Side-chain swaps in a nanobody against thioredoxin

The target is thioredoxin from Chlamydiota: MSEFIKEILEDDFDKETRQGTMLIDFFADWCGPCRQLTPILEEVAKEVKEVNFIKINIDAAQTVAARLEITSIPTLVLLKDGKEVDRVVGLIEADDLKTFLAKA

The starting nanobody, numbered sequentially along its chain rather than by an antibody scheme, is: QVQLQESGGGLVQPGGSLRLSCAASGSTSNIEYMGWYRQAPGKQREPVAISSTVDPPYYAEPVKGRFTISRDNAQNKVYLQMNSLKPEDTAVYYCWLKRRGQLFGSWGQGTQVTVSS

A model of the two together, with the target as the first chain:
């Protein structure tokens, strides 16, 4: 388990995302670009401590992924108090990610 | 529409080997990933081995060193060589492929692999 990114299960999704500022990384173990994104998320998580960084494996969370209309991975979804603020599809650099997180 | 046909499943003793095959037909342009998932009774379907056009193959930790995926792109076939089989490998094995632009891809009907004495 990453010190900076908490992996959650589908059954816990609503409880874990109900409140606060959450950045959710939708991923799969077979996804090469998803693995490339992880160190970028860890770097930003060290600097942006007001945001909770979580990830969810779509292979074990197909209902949640479908409900949020995730159509490609990686996808980063920014939630504020359970409501979607915005999302990013694909890789993103650390500076652009910090700008994205400021929207919440 | 894509159709996936698995073969090669069966009953085998612990330590034995099986080779799974899968042929894709229909709408097979732009295949990005092709490989195998499995589902044991009472468990979620999980990826086992997945071949990519650009990345090295993915293998789940429990099968690394024992399973080998190979792909025949000209015939749109994928194979899974399963060696040193254990009772824990007992599952229905599903062929899976993902075309560019699809998240969940397409599944085969599955083939049963049973590892038991």
């Amino acid at each position: 388990m990453s010190e900076f990114i908490k992996e959650i299960l589908e059954d816990d999704f609503d409880k874990e995302t109900r409140q606060g500022t959450m950045l959710i990384d939708f991923f799969a173990d077979w996804c090469g670009p998803c693995r490339q994104l992880t160190p970028i998320l860890e770097e930003v998580a060290k600097e942006v401590k007001e945001v909770n960084f979580i990830k969810i494996n779509i292979d074990a969370a197909q209902t949640v992924a479908a409900r949020l209309e995730i159509t490609s991975i990686p996808t980063l979804v920014l939630l504020k108090d359970g409501k979607e603020v915005d999302r990013v599809v694909g890789l993103i650099e650390a500076d652009d990610l910090k700008t994205f997180l400021a929207k919440a | 529409q894509v159709q996936l046909q698995e073969s090669g499943g069966g009953l085998v003793q612990p330590g034995g080997s099986l080779r799974l095959s899968c042929a894709a037909s229909g709408s097979t342009s732009n295949i990005e990933y092709m490989g195998w998932y499995r589902q044991a009774p009472g468990k979620q379907r999980e990826p086992v081995a997945i071949s990519s056009t650009v990345d090295p193959p993915y293998y789940a930790e429990p099968v690394k060193g024992r399973f080998t995926i190979s792909r025949d792109n000209a015939q749109n076939k994928v194979y899974l060589q399963m060696n040193s089989l254990k009772p824990e490998d007992t599952a229905v094995y599903y062929c899976w492929l993902k075309r560019r632009g699809q998240l969940f891809g397409s599944w085969g009907q599955g083939t049963q692999v049973t590892v038991s004495s």

All structures and binding effects here are computed, and it would take experiments to confirm them.

The first variant, Y58K+W96M, is predicted to destabilize the complex severely. In the starting nanobody, Y58 in CDR2 rests against the target's D29 and W30, and W96 in CDR3 also lies against W30. With lysine and methionine in their places, the nanobody can no longer be positioned reliably on the target. Both swaps replace a broad aromatic ring with a flexible chain, which may leave the target's tryptophan poorly supported, though the pair cannot show how much each contributes. The starting design remains the parent sequence, on which the next variant is built.

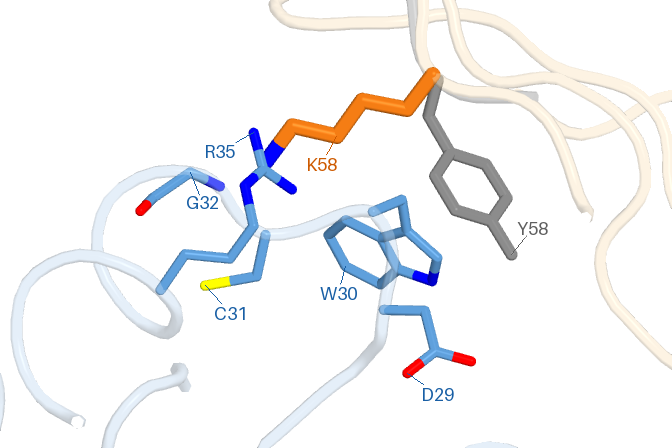
Y58K laid onto the earlier design's pose near target D29, W30 and R35, with the old side chain in gray, the new one in orange and target residues in blue. Each close-up shows one of several predicted models, with close polar atoms joined by dashes; the text follows the consensus of the predictions, so the two can differ.

Y58P is computed to be strongly unfavorable. The tyrosine's contacts with target D29 and W30 give way to an uncertain binding mode. Proline offers little of the tyrosine's surface and also restricts the backbone, so lost packing and a distorted CDR2 are both plausible causes. The parent sequence keeps Y58.

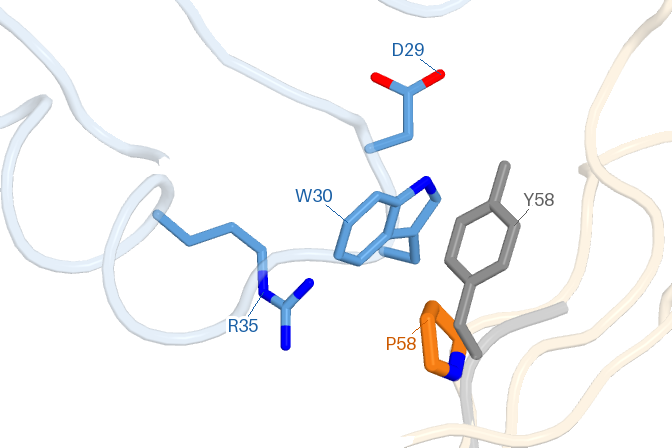
Y58P laid onto the earlier design's pose, with target D29, W30 and R35.

With W96K, predicted binding is much weaker. The nanobody's tryptophan meets the target's W30 in the parent sequence, whereas the lysine variant has no dependable placement. A large, mostly nonpolar ring system is a natural neighbor for another tryptophan, and a slender charged chain probably cannot fill the same space. Position 96 is thus sensitive even with Y58 intact, and W96 stays.

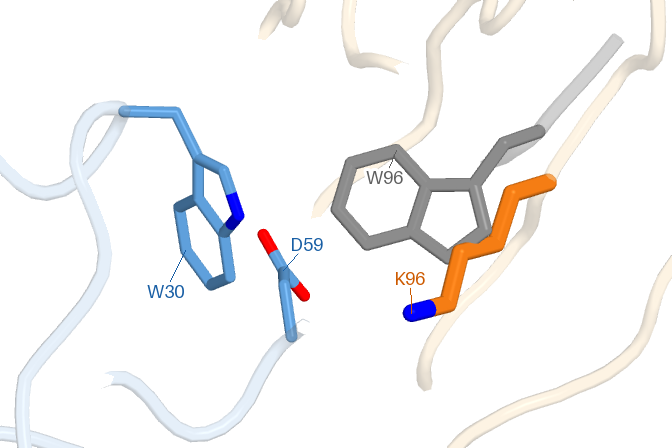
W96K in the nanobody, shown with target W30 and D59.

Y33D+D55L is expected to hurt a great deal. Before the swaps, the nanobody's Y33 in CDR1 leans on target W30, and its D55 in CDR2 only grazes target G32 and P33. Afterward, the arrangement of the two proteins is unresolved. A short, charged aspartate may cover W30 poorly, and leucine has no polar group to offer the nearby target backbone, but either swap could be responsible. Neither is kept.

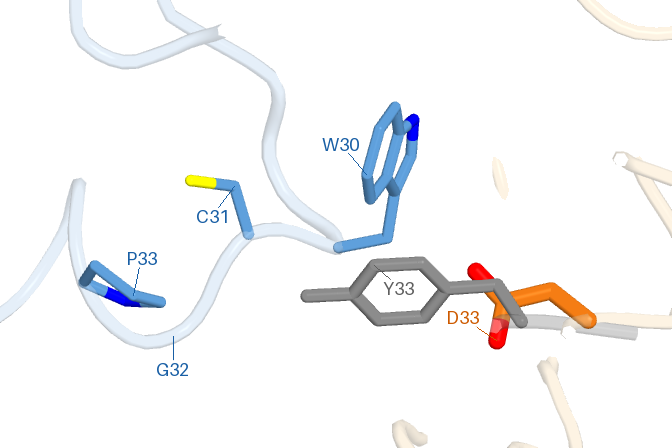
The nanobody's Y33D swap beside target W30, C31, G32 and P33.

For Y58S, the computed effect is a large loss of stability. Serine retains a hydroxyl group but lacks the ring that reaches target D29 and W30, and no trustworthy complex emerges. A hydroxyl close to the backbone appears to be no substitute for the tyrosine's size and shape, so the parent sequence is unchanged.

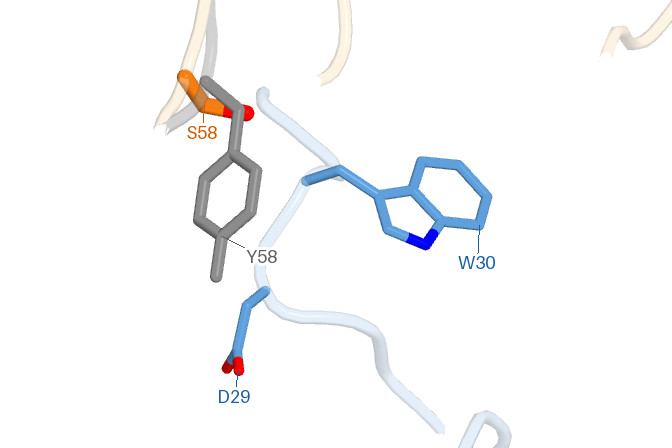
Y58S laid onto the earlier design's pose, next to target D29 and W30.

Y33R is predicted to stabilize the complex. The new arginine in CDR1 lies against target W30, just as the tyrosine did, so the contacts alone do not explain the gain. Arginine has a long aliphatic stem and a flat, positively charged tip, both of which can sit well against an aromatic ring, and that may be its advantage here. Y33R is carried into the parent sequence.

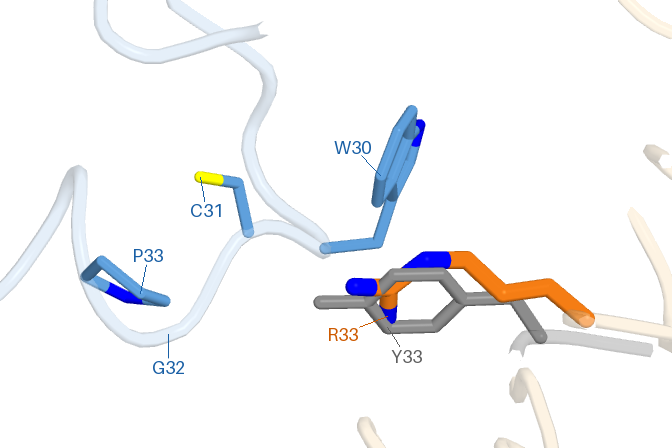
The nanobody's Y33R swap, shown with target W30, C31, G32 and P33.

Predicted binding is weaker for R33Y+L103I. The restored tyrosine still touches target W30. In CDR3, L103 spans the target's I58, I70, T71, S72 and I73, while isoleucine keeps only the first three of these. The variant both undoes a favorable swap and narrows the contact with a second patch of the target, so the loss cannot be assigned to one change. The parent sequence retains R33 and L103.

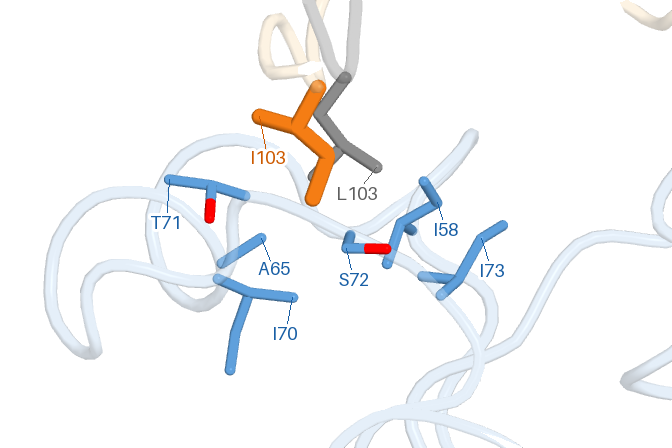
L103I in the nanobody, with target I58 and the stretch from I70 to I73.

D55E is computed to be favorable. Aspartate at this CDR2 position makes only glancing contact with the target's G32 and P33, whereas glutamate forms a hydrogen bond to the backbone of G32. The charge is the same, so the likely benefit is reach: one extra methylene lets the carboxylate meet a backbone that glycine leaves exposed. E55 joins R33 in the parent sequence.

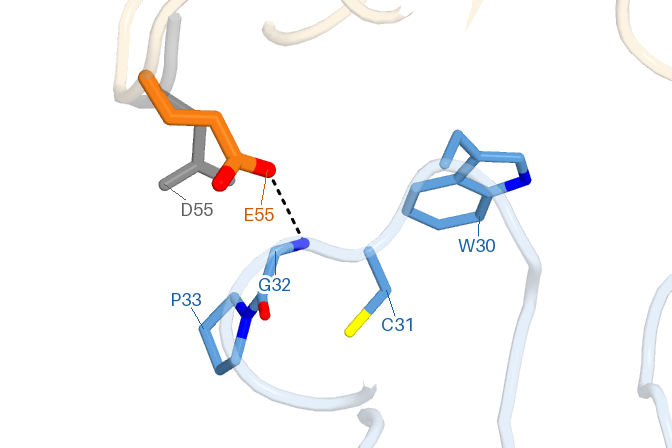
D55E in the nanobody, beside target W30, C31, G32 and P33.

Y58H is predicted to destabilize the complex markedly. Histidine touches the same target residues as tyrosine, D29 and W30, so no lost partner accounts for the drop. Its ring is smaller and more polar, and it may cover that surface less well. Reaching the same neighbors does not guarantee an equally good fit, and the swap is dropped.

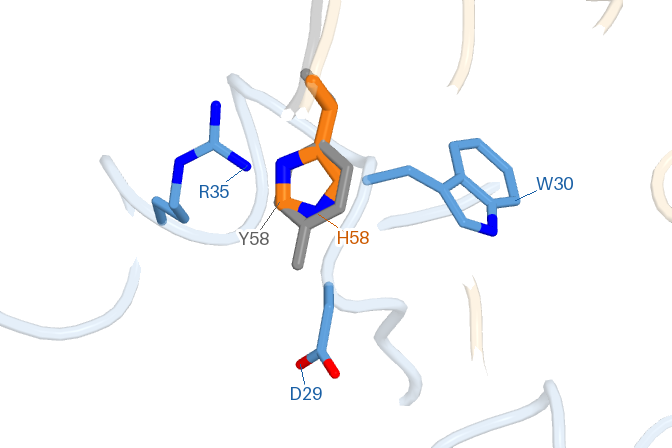
Y58H in the nanobody, shown with target D29, W30 and R35.

The pair I50L+L103F makes predicted binding far weaker. In the parent sequence, I50 in CDR2 sits against target W30, and L103 covers target I58 and I70 through I73. The variant has no well-defined position on the target. Both swaps preserve hydrophobic character, which suggests a problem of shape: leucine branches at a different carbon from isoleucine, and phenylalanine is bulkier and stiffer than leucine. Their effects are not separated, and neither is carried forward.

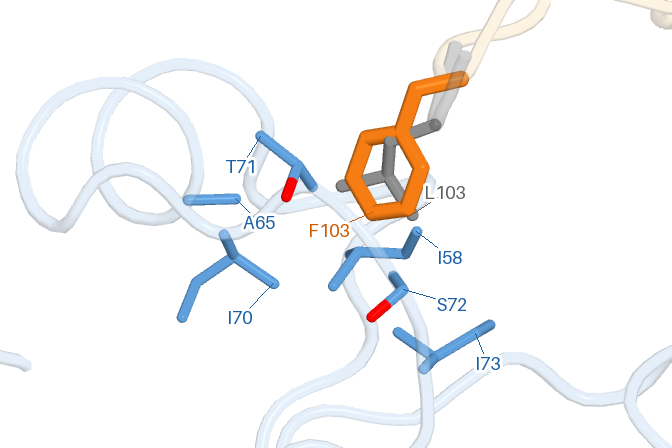
L103F in the nanobody, with target I58, A65 and I70 through I73.

L103I by itself is expected to hurt. Isoleucine here keeps the leucine's contacts with target I70, T71, S72 and I73 but loses I58. The missing contact differs from those lost in R33Y+L103I, yet in both cases isoleucine covers less of the patch. Leucine branches farther from the backbone, which may let it bridge the whole surface. L103 remains in the parent sequence.

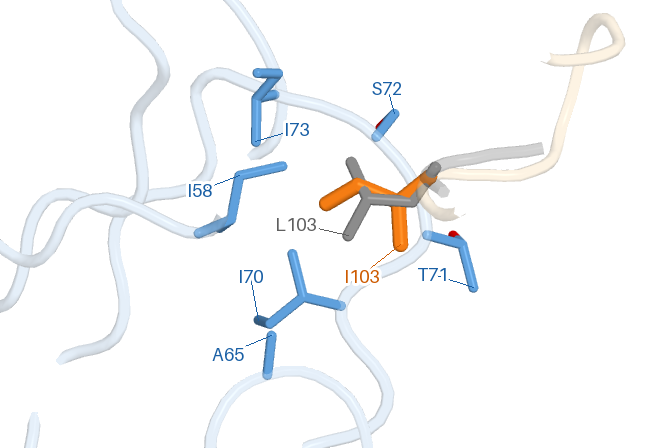
The single swap L103I, shown with target I58, A65 and I70 through I73.

K98L+F104P is predicted to stabilize the complex. Both CDR3 positions actually lose contact: K98 lies against target W30 where leucine only brushes it, and F104 meets target I58, Q62 and A65 where proline just skims Q62. The gains appear at the nanobody's L103, which gives up target I70 but now reaches W30 and forms a backbone-to-backbone hydrogen bond with T71. One reading is that the loop settles into a better shape, perhaps stiffened by proline or relieved of a charge near the target's tryptophan. Neither swap is tested alone, so the credit belongs to the pair, and both enter the parent sequence.

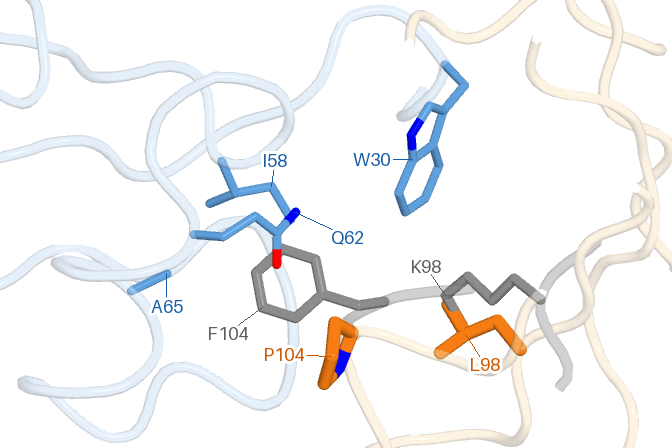
K98L and F104P in the nanobody, with target W30, I58, Q62 and A65.

Y58R comes out as strongly unfavorable in the computation. The tyrosine's contacts with target D29 and W30 are replaced by a complex too uncertain to interpret. Arginine might seem a good match for an aspartate and a tryptophan, and it is favorable at nanobody position 33, but this site seems to depend on the tyrosine's particular shape. Y58 is retained.

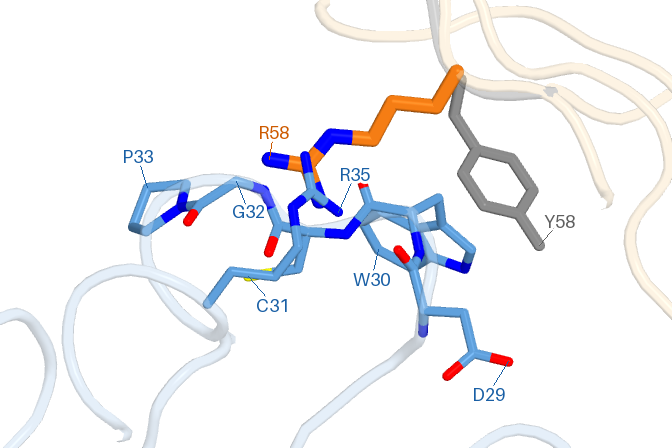
Y58R laid onto the earlier design's pose, near target D29, W30 and R35.

I50W is expected to hurt badly. Isoleucine fits against target W30, while the tryptophan variant cannot be placed with any certainty. Several nanobody side chains already surround W30, so a much larger one may crowd it. Together with the result for I50L+L103F, this suggests that hydrophobicity alone is not enough here. The parent sequence keeps I50.

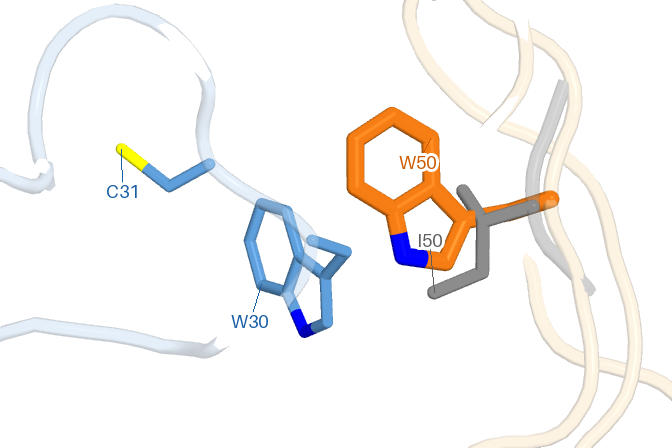
I50W laid onto the earlier design's pose, beside target W30 and C31.

With Y58G, the complex is predicted to be far less stable. Glycine removes the whole side chain that meets target D29 and W30, and the binding mode becomes unclear. Lost packing is the simplest explanation, although a looser backbone could add to it. The swap is not kept.

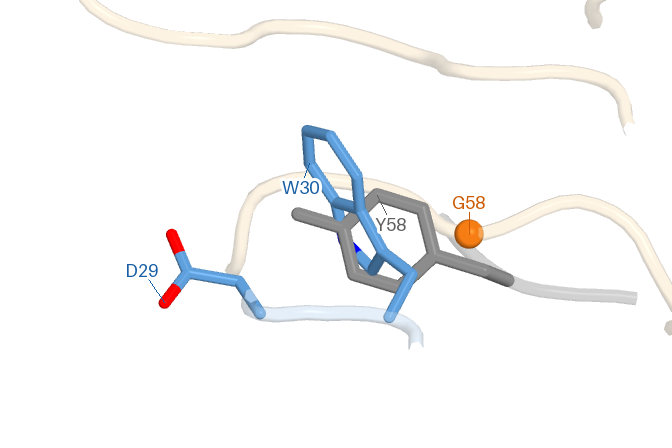
Y58G laid onto the earlier design's pose, with target D29 and W30.

Predicted binding is much weaker with Y58I. Isoleucine still touches target W30 but no longer reaches D29, and the nanobody's framework residue P47 also loses its contact with W30. A compact hydrophobic side chain apparently cannot reproduce the tyrosine's span, and the disturbance seems to spread to other residues around W30. The parent sequence stays as it is.

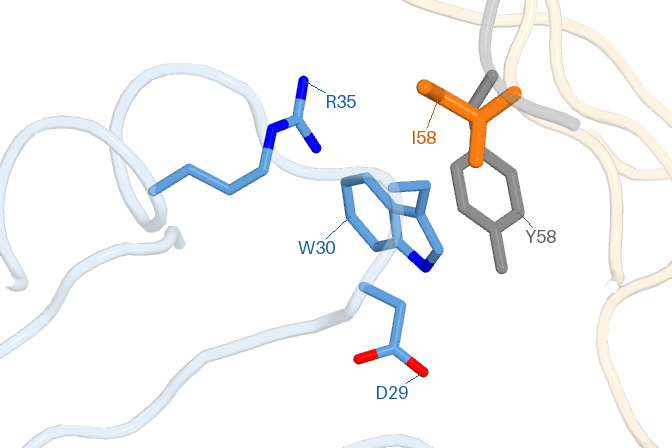
Y58I in the nanobody, shown with target D29, W30 and R35.

The best design overall carries Y33R+D55E+K98L+F104P. Its predicted binding is much stronger than that of the starting nanobody, and its interface is modeled with confidence. Its sequence is: QVQLQESGGGLVQPGGSLRLSCAASGSTSNIERMGWYRQAPGKQREPVAISSTVEPPYYAEPVKGRFTISRDNAQNKVYLQMNSLKPEDTAVYYCWLLRRGQLPGSWGQGTQVTVSS

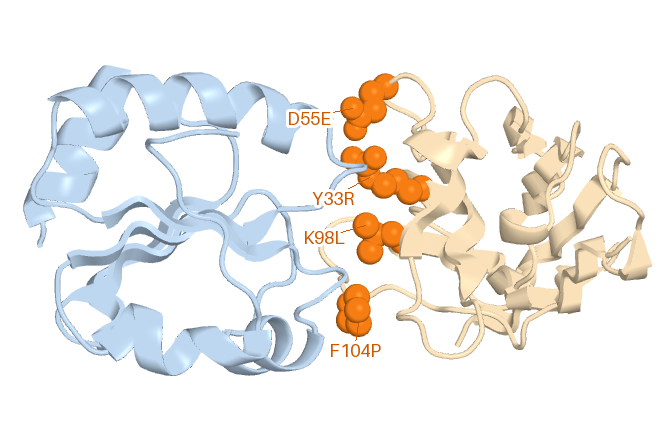
The whole final complex, with the target in pale blue, the nanobody in pale orange and the side chains that differ from the start as orange spheres.

The predictions favor a binder that encloses the target's W30. In the final design, nanobody R33, Y37, P47, I50, Y58, W96 and L103 all meet this residue. Tyrosine is preferred at position 58, where every replacement tried is strongly unfavorable, and the large ring of tryptophan is preferred at 96. Position 50 appears to need the compact shape of isoleucine. Arginine is favored over tyrosine at 33, and in the final model it also hydrogen-bonds to the backbone of target W30. The framework residues Y37 and P47 both touch target D59, and Y37 hydrogen-bonds to W30 and D59, though neither nanobody position is varied.

Around this core, the predictions favor reaching the target's backbone. Glutamate at nanobody position 55 is long enough to bond to target G32, while the backbones of nanobody Q102 and L103 both bond to that of target T71. Leucine suits position 103, where it links target W30 with I58, T71, S72 and I73, and the L98 and P104 pair is favored despite making little direct contact. The swaps to avoid, by these predictions, are those that remove the aromatic side chains at 58 or 96, add bulk at 50, or put isoleucine at 103.